Supplementary Note: Stepwise substitutions in a nanobody against an EfeO-type cupredoxin-like domain-containing protein

The target was the EfeO-type cupredoxin-like domain-containing protein from Armatimonadota, in the form shown here: MRAPQAFLLAAFATAVAAGCKSEPVAASTTEGVQRATITIDGGKYTPNLITVQRGKPVALTFKGGQELGCGGTVVFKSLNQSKEVESGKSVTFTFTPDKAGEIPFTCGMDMYDGKVVVK
The starting binder was a nanobody, numbered, like the target, sequentially along the chain shown: QVKLEESGGGSVQAGGSLRLSCAASGHLSGTIFMGWFRQVPGKEREGVARIKTSDGATWYADSVRDRFTISQDNAKNTVYLQMNSLKLEDTAIYYCTLLQIDWDGDGRVYQVWGQGTQVTVSS

This is the structural model for those sequences.
Amino acid sequence: MRAPQAFLLAAFATAVAAGCKSEPVAASTTEGVQRATITIDGGKYTPNLITVQRGKPVALTFKGGQELGCGGTVVFKSLNQSKEVESGKSVTFTFTPDKAGEIPFTCGMDMYDGKVVVK
Amino acid sequence: QVKLEESGGGSVQAGGSLRLSCAASGHLSGTIFMGWFRQVPGKEREGVARIKTSDGATWYADSVRDRFTISQDNAKNTVYLQMNSLKLEDTAIYYCTLLQIDWDGDGRVYQVWGQGTQVTVSS
């Protein structure tokens, strides 16, 4: 059990920390679907920037935290889709983006939002 | 068809106040948000303030927080933007907007815009 002297590179944290600040979060592909989970708490979406590839299905799951505020009403205006999320519950949006660009999501209007970045 | 009637704009000296009004008419259903965006010519519209009419939850841009107050009169389907301590940079065209979400239509979004109201702040 000595092969993972590499785990002493828990200094991994150094490289990980450099990559975690304010960067978009890439969706993970599972069974051909690009997935990400967004937590709603304190009226904020976390993460609020998600990267996906165009032409492949996307499934975004919004999980309600304890304090949703406006964030519990999730609006994808450009997709003409909206859902309510209750505290402690989840909803999932599914779509397949056809074009590179940005797909905003907001809590009603485009005033406090996140984005799906389509590459 | 929902229509918005805007009023209350004009000119004021810096430090002064104005109150904008936006009255909605027509059939309103579902979840309703009302609010204002503003636009300086040559720049993109930016959100100013918004209210969710069912519960009064509000949002403000940081640049106007503590100076502007959005409120509503649900009996008249009208929202108000009280703008205090106005600054030169508040000069813009202010657009009332209404967004409704039709839950019977699977959460489809319908949004309408007012004509815009000029607010001019001078020194």
Both the structures and the outcomes below are computed, not measured: each interface was generated by a model, and its effect on binding was predicted from that model.

The first step made the substitution G107E in CDR3, and it was disfavored by the calculation. In the starting design, the backbone of G107 hydrogen-bonded to the target's S82, in part backbone to backbone. With E107 the model no longer placed this residue confidently, so no contact can be read for it. Glycine has no side chain, and a long, charged one was probably hard to fit so close to the target. The starting design remained the template.

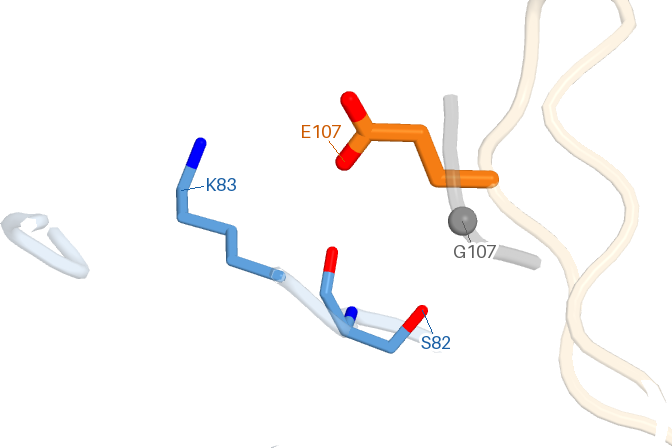
Close-up of G107E, with the old side chain in gray, the new one in orange and the target's S82 and K83 in blue. The close-ups each come from a single predicted structure, whose polar contacts are dashed; a bond that most other predictions lack is treated as absent in the text.

The second step combined R50G in CDR2 with D106N in CDR3, and the pair came out ahead in the prediction. R50 had lain against the target's C70, M109 and M111, whereas G50 had no steady contact. Residue 106 only grazed S82, before and after. Elsewhere, the binder's W59 gained contacts with C70 and M109, perhaps because losing the bulky arginine left it more room. The two substitutions were not separated, so neither can be credited alone. Both were carried into the new template.

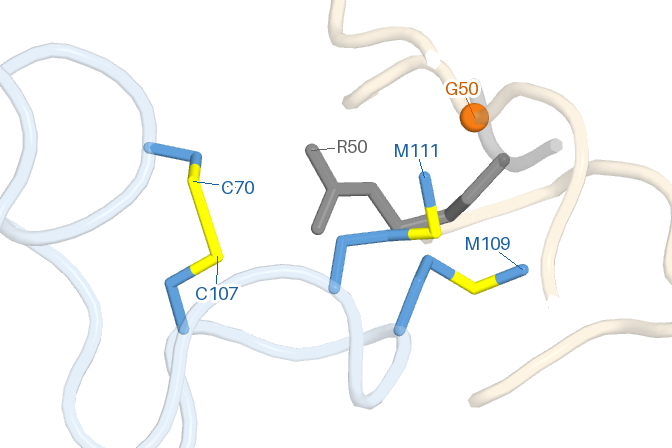
Close-up of R50G, with the target's C70, C107, M109 and M111 drawn.

Next came V109F in CDR3, which came out behind in the prediction. V109 had held the target's N80 through a backbone hydrogen bond. F109 instead spread over V75, K77 and N80, but that bond was gone, as was the one between the binder's K52 and the target's T73. The larger aromatic ring added surface contact, apparently at the expense of hydrogen bonding. The template did not change.

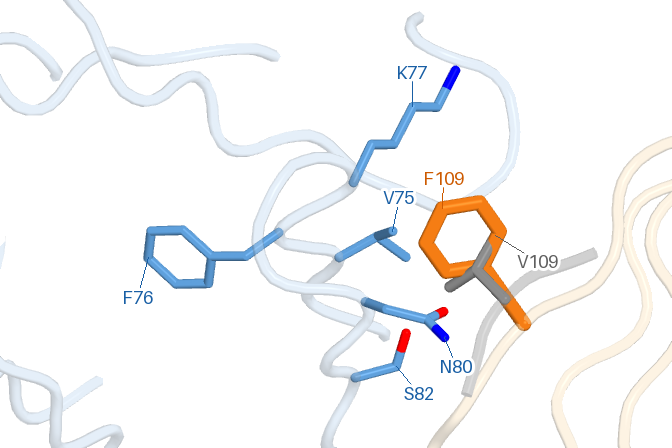
Close-up of V109F, with the target's V75, F76, K77, N80 and S82 drawn.

G105N, also in CDR3, left the predicted outcome about where it was. Neither G105 nor N105 had a steady contact with the target, which fits the flat result: a polar side chain was added where there was little for it to meet. The template was kept.

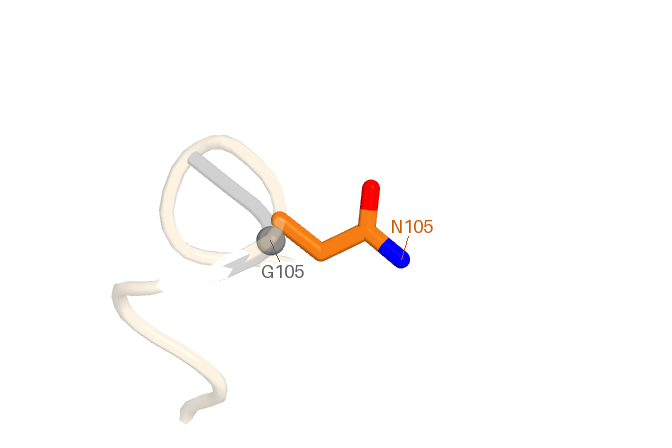
Close-up of G105N, where no target residue is close enough to be drawn.

D104E lengthened an acidic side chain in the same loop, and the calculation neither favored nor disfavored it to any clear degree. The residue made no steady contact with the target in either form. Because aspartate and glutamate carry the same charge, little was likely to change. D104 stayed in the template.

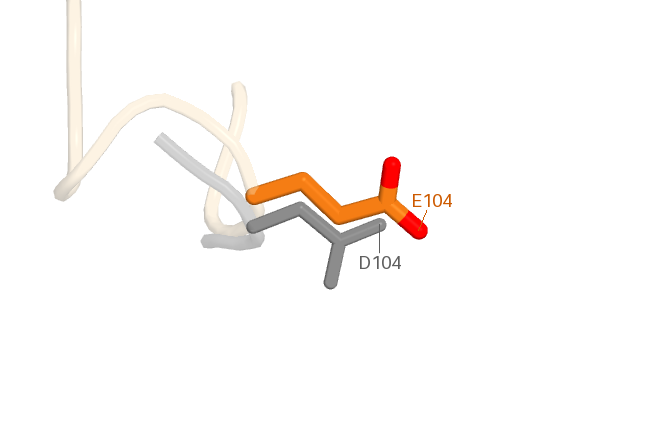
Close-up of D104E, where no target residue is close enough to be drawn.

The following step paired M34V in CDR1 with W103Y in CDR3 and was disfavored by the calculation. Residue 34 brushed the target's M109 in both forms. W103 had covered S82, K83 and E84, but Y103 kept no steady contact. V109 gained V75, while K52 lost its hydrogen bond to T73 and T97 lost M109. The smaller aromatic side chain may have covered this patch less well, although this step could not say which substitution was responsible. Neither was retained.

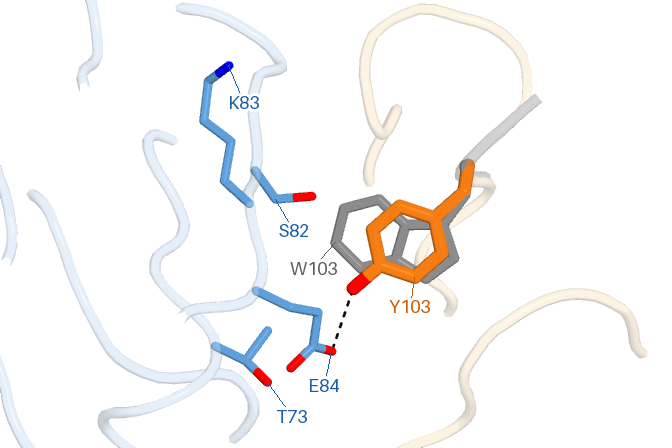
Close-up of W103Y, with the target's T73, S82, K83 and E84 drawn.

N106A removed the polar group from a residue already altered in the template, and the prediction was essentially unchanged. N106 had only skimmed S82, and A106 made similarly faint contact with N80, Q81 and S82. The asparagine side chain therefore seems to have contributed little here. The template kept N106.

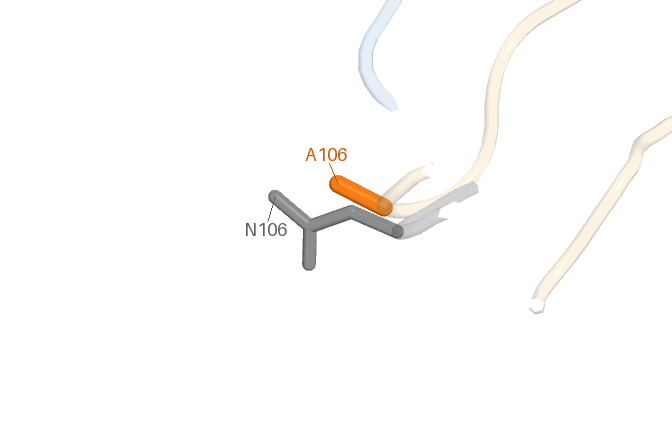
Close-up of N106A, where no target residue is close enough to be drawn.

R108M, one position past G107, came out behind in the prediction. R108 had rested on the target's N80, and M108 barely reached it. L99 gained G108, but K52 lost its hydrogen bond to T73, and both W59 and T97 lost M109. Methionine lacks arginine's charge and polarity, so it was probably a poorer neighbor for the polar N80. R108 was retained.

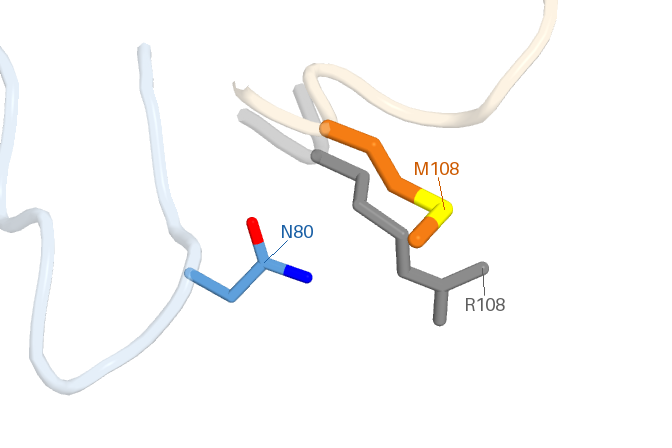
Close-up of R108M, with the target's N80 drawn.

W103Y was then made by itself, and it too was disfavored by the calculation. Of the tryptophan's three neighbors, S82, K83 and E84, the tyrosine kept only E84. V109 again gained V75, and K52 again lost its hydrogen bond to T73. This step isolates the substitution from M34V and shows that it was enough on its own to worsen the prediction, plausibly because tyrosine offers less aromatic surface. W103 stayed.

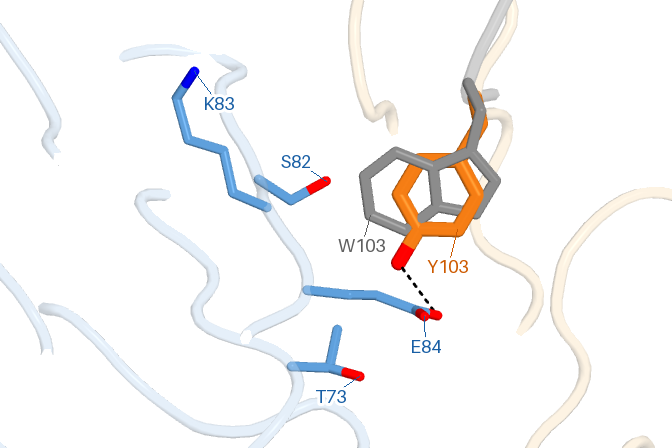
Close-up of W103Y as a lone substitution, with the target's T73, S82, K83 and E84 drawn.

F33G in CDR1 and T97W in CDR3 were made together, and the pair came out far behind in the prediction. F33 had lain across the target's T73, G108 and M109, and T97 had touched M109. Neither new residue was placed confidently, so their contacts are unknown. Glycine removes the whole aromatic side chain and tryptophan adds a very large one, and either change could have upset the fit. The effects cannot be divided between them, and the template was unchanged.

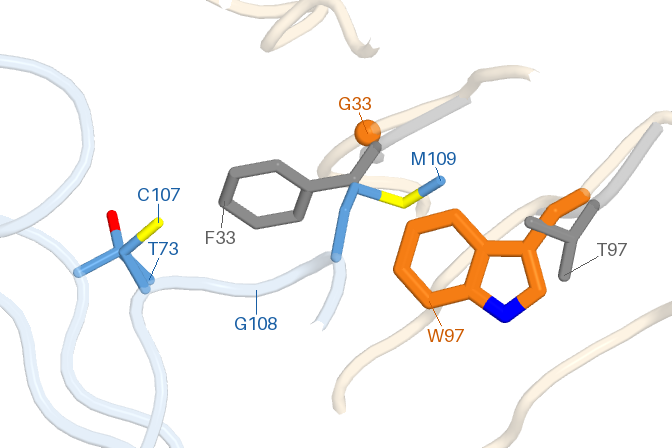
Close-up of F33G and T97W, laid onto the earlier design's pose, with the target's T73, C107, G108 and M109 drawn.

S29D placed a negative charge in CDR1, and the calculation gave a result level with the template. Neither S29 nor D29 made a steady contact with the target. A charge away from the interface would be expected to matter little, and S29 was kept.

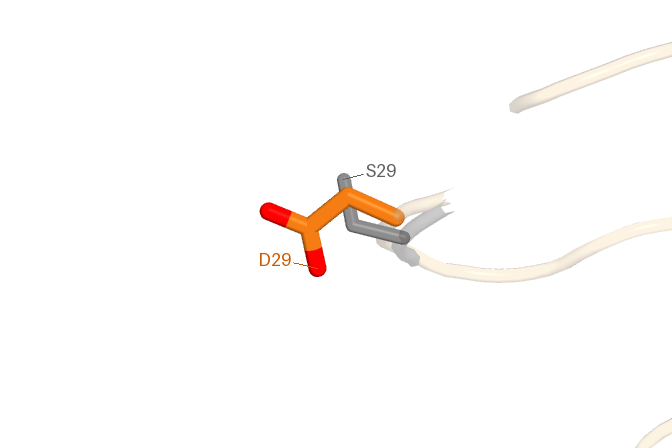
Close-up of S29D, where no target residue is close enough to be drawn.

I101L, in CDR3, was disfavored by the calculation. I101 had pressed against the target's S82, while L101 made only faint contact with T73 and S82. The neighboring W103 also lost K83 and E84. The two side chains are equally greasy and similar in size, so the difference probably lay in their shape. The isoleucine was retained.

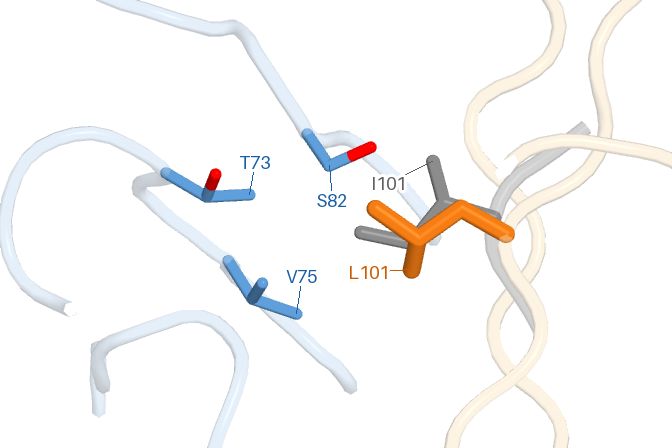
Close-up of I101L, with the target's T73, V75 and S82 drawn.

K52M, in CDR2, came out far behind in the prediction. K52 had hydrogen-bonded to the target's T73 and formed a salt bridge with E84. M52 was not placed with confidence, so no contact replaced these in the readable model. Methionine is uncharged and cannot form a salt bridge, which may account for much of the drop. The template kept its lysine.

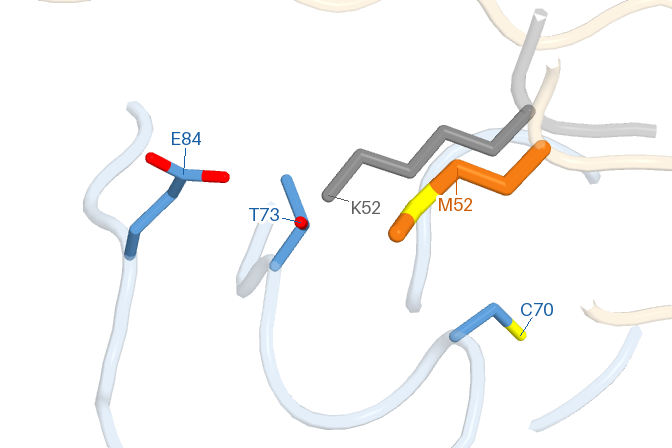
Close-up of K52M, with the target's C70, T73 and E84 drawn.

I101A returned to position 101 with a much smaller side chain, and it was favored by the calculation. I101's packing against S82 gave way to slight contact with T73 and S82. K52 lost its hydrogen bond to T73, and W103 lost S82 and K83. In return, the backbone of D102 gained a hydrogen bond to S82, and V109 gained V75. The small alanine may have let the loop settle into these contacts. A101 joined the template, which already held G50 and N106.

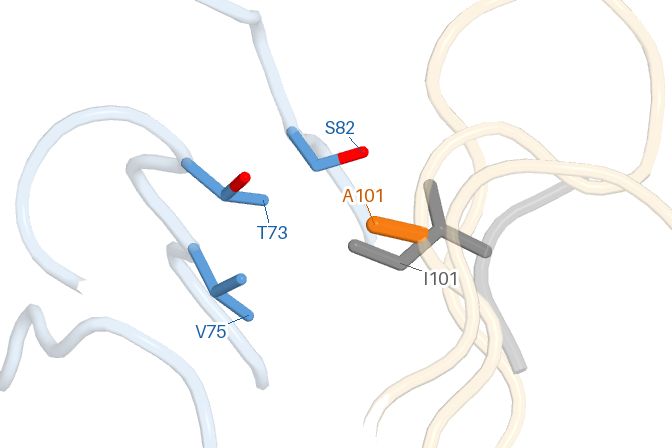
Close-up of I101A, with the target's T73, V75 and S82 drawn.

V109S, tested on this updated template, came out far behind in the prediction. V109 now lay against the target's V75 and S82 while its backbone hydrogen-bonded to N80. S109 had no confident placement, so its own contacts cannot be described. Serine is smaller and polar, and probably could not replace valine's greasy contact with V75. Valine was kept.

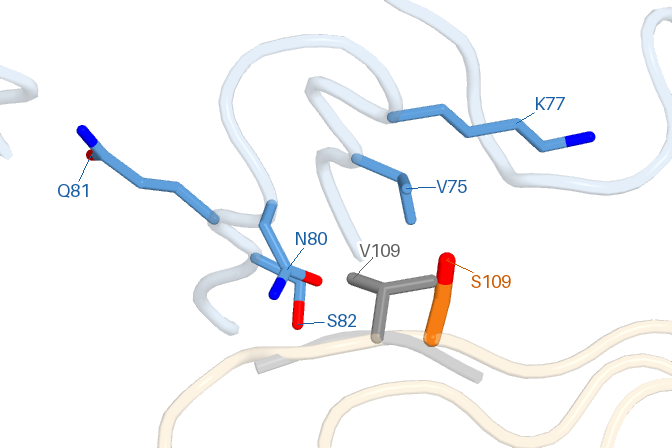
Close-up of V109S, with the target's V75, K77, N80, Q81 and S82 drawn.

Q111I, near the end of CDR3, was disfavored by the calculation. Q111 had hydrogen-bonded to the target's K77. I111 still lay against K77, but its hydrocarbon side chain cannot hydrogen-bond, which is a likely reason for the loss. The glutamine remained in the template.

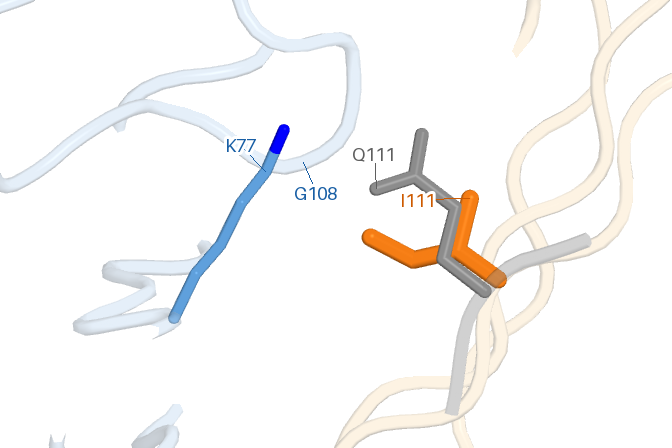
Close-up of Q111I, with the target's K77 and G108 drawn.

N106H and R108T were introduced together, and the calculation strongly disfavored the pair. N106 had faintly touched the target's Q81, and H106 had no steady contact. T108, like R108, rested on N80. These small differences do not explain so large a drop, and the step does not show which substitution caused it. Both were left out.

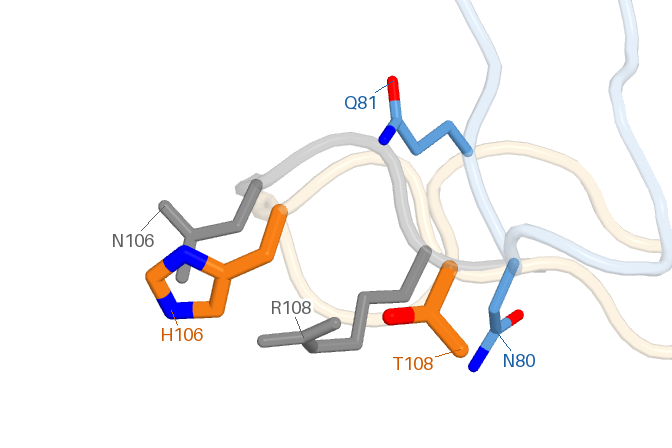
Close-up of R108T and N106H, with the target's N80 and Q81 drawn.

W59E, in CDR2, came out ahead in the prediction. W59 had lain against the target's C70, M109 and M111. E59 kept all three and added Y112, while its side chain hydrogen-bonded to the backbone of C70 and to Y112. The salt bridge between K52 and E84 was lost. The acidic group's new hydrogen bonds plausibly outweighed the missing aromatic surface. E59 was carried forward.

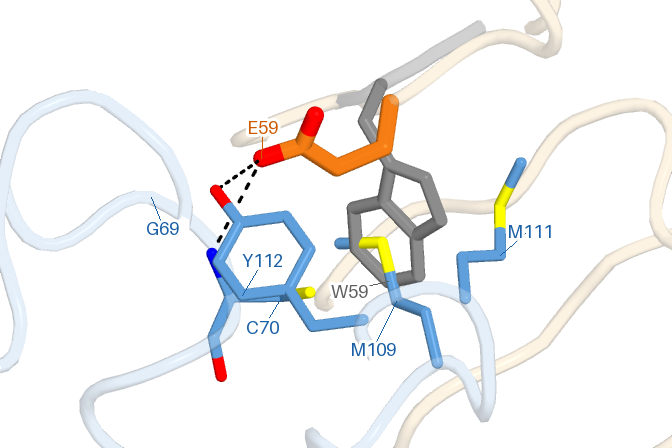
Close-up of W59E, with the target's G69, C70, M109, M111 and Y112 drawn.

The best design overall was this last one, carrying R50G, D106N, I101A and W59E. It was predicted to be far better than the starting design, with moderate confidence in its interface: QVKLEESGGGSVQAGGSLRLSCAASGHLSGTIFMGWFRQVPGKEREGVAGIKTSDGATEYADSVRDRFTISQDNAKNTVYLQMNSLKLEDTAIYYCTLLQADWDGNGRVYQVWGQGTQVTVSS

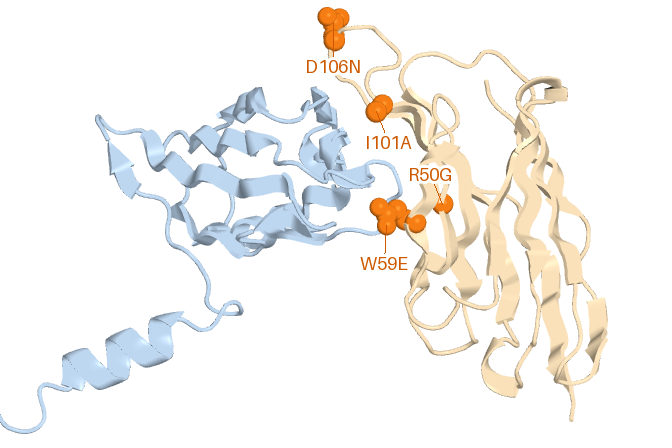
The whole final complex, with the target in pale blue, the binder in pale orange and the side chains that differ from the start as orange spheres.

Taken together, the predictions favor a binder that meets two parts of this target. The first is the C70 and M109 to Y112 region. There, position 59 favored an acidic side chain that can hydrogen-bond as well as pack. An aromatic F33 lies against T73, G108 and M109, and its loss is best avoided, though it was tested only alongside T97W. Glycine at 50 was favored only in company with D106N.

The second part runs from V75 and K77 through N80 to S82, and CDR3 covers it. Position 107 favored glycine over glutamate, with its backbone bonded to S82. Position 109 favored valine, since both a larger aromatic and a small polar residue fell behind. Position 111 favored a side chain that can hydrogen-bond to K77. Position 101 favored small alanine over isoleucine, and isoleucine over leucine. Arginine at 108 was favored over methionine, while threonine was tried only with N106H. Tryptophan at 103 was favored over tyrosine before I101A reduced its contacts, and it was not retested afterward.

K52 calls for similar caution. Replacing it with methionine was strongly disfavored early on, yet the final model lists no contact for it. Keeping the lysine is the safer reading. Positions 29, 104 and 105, which lacked steady contacts, gave little response to the substitutions tried.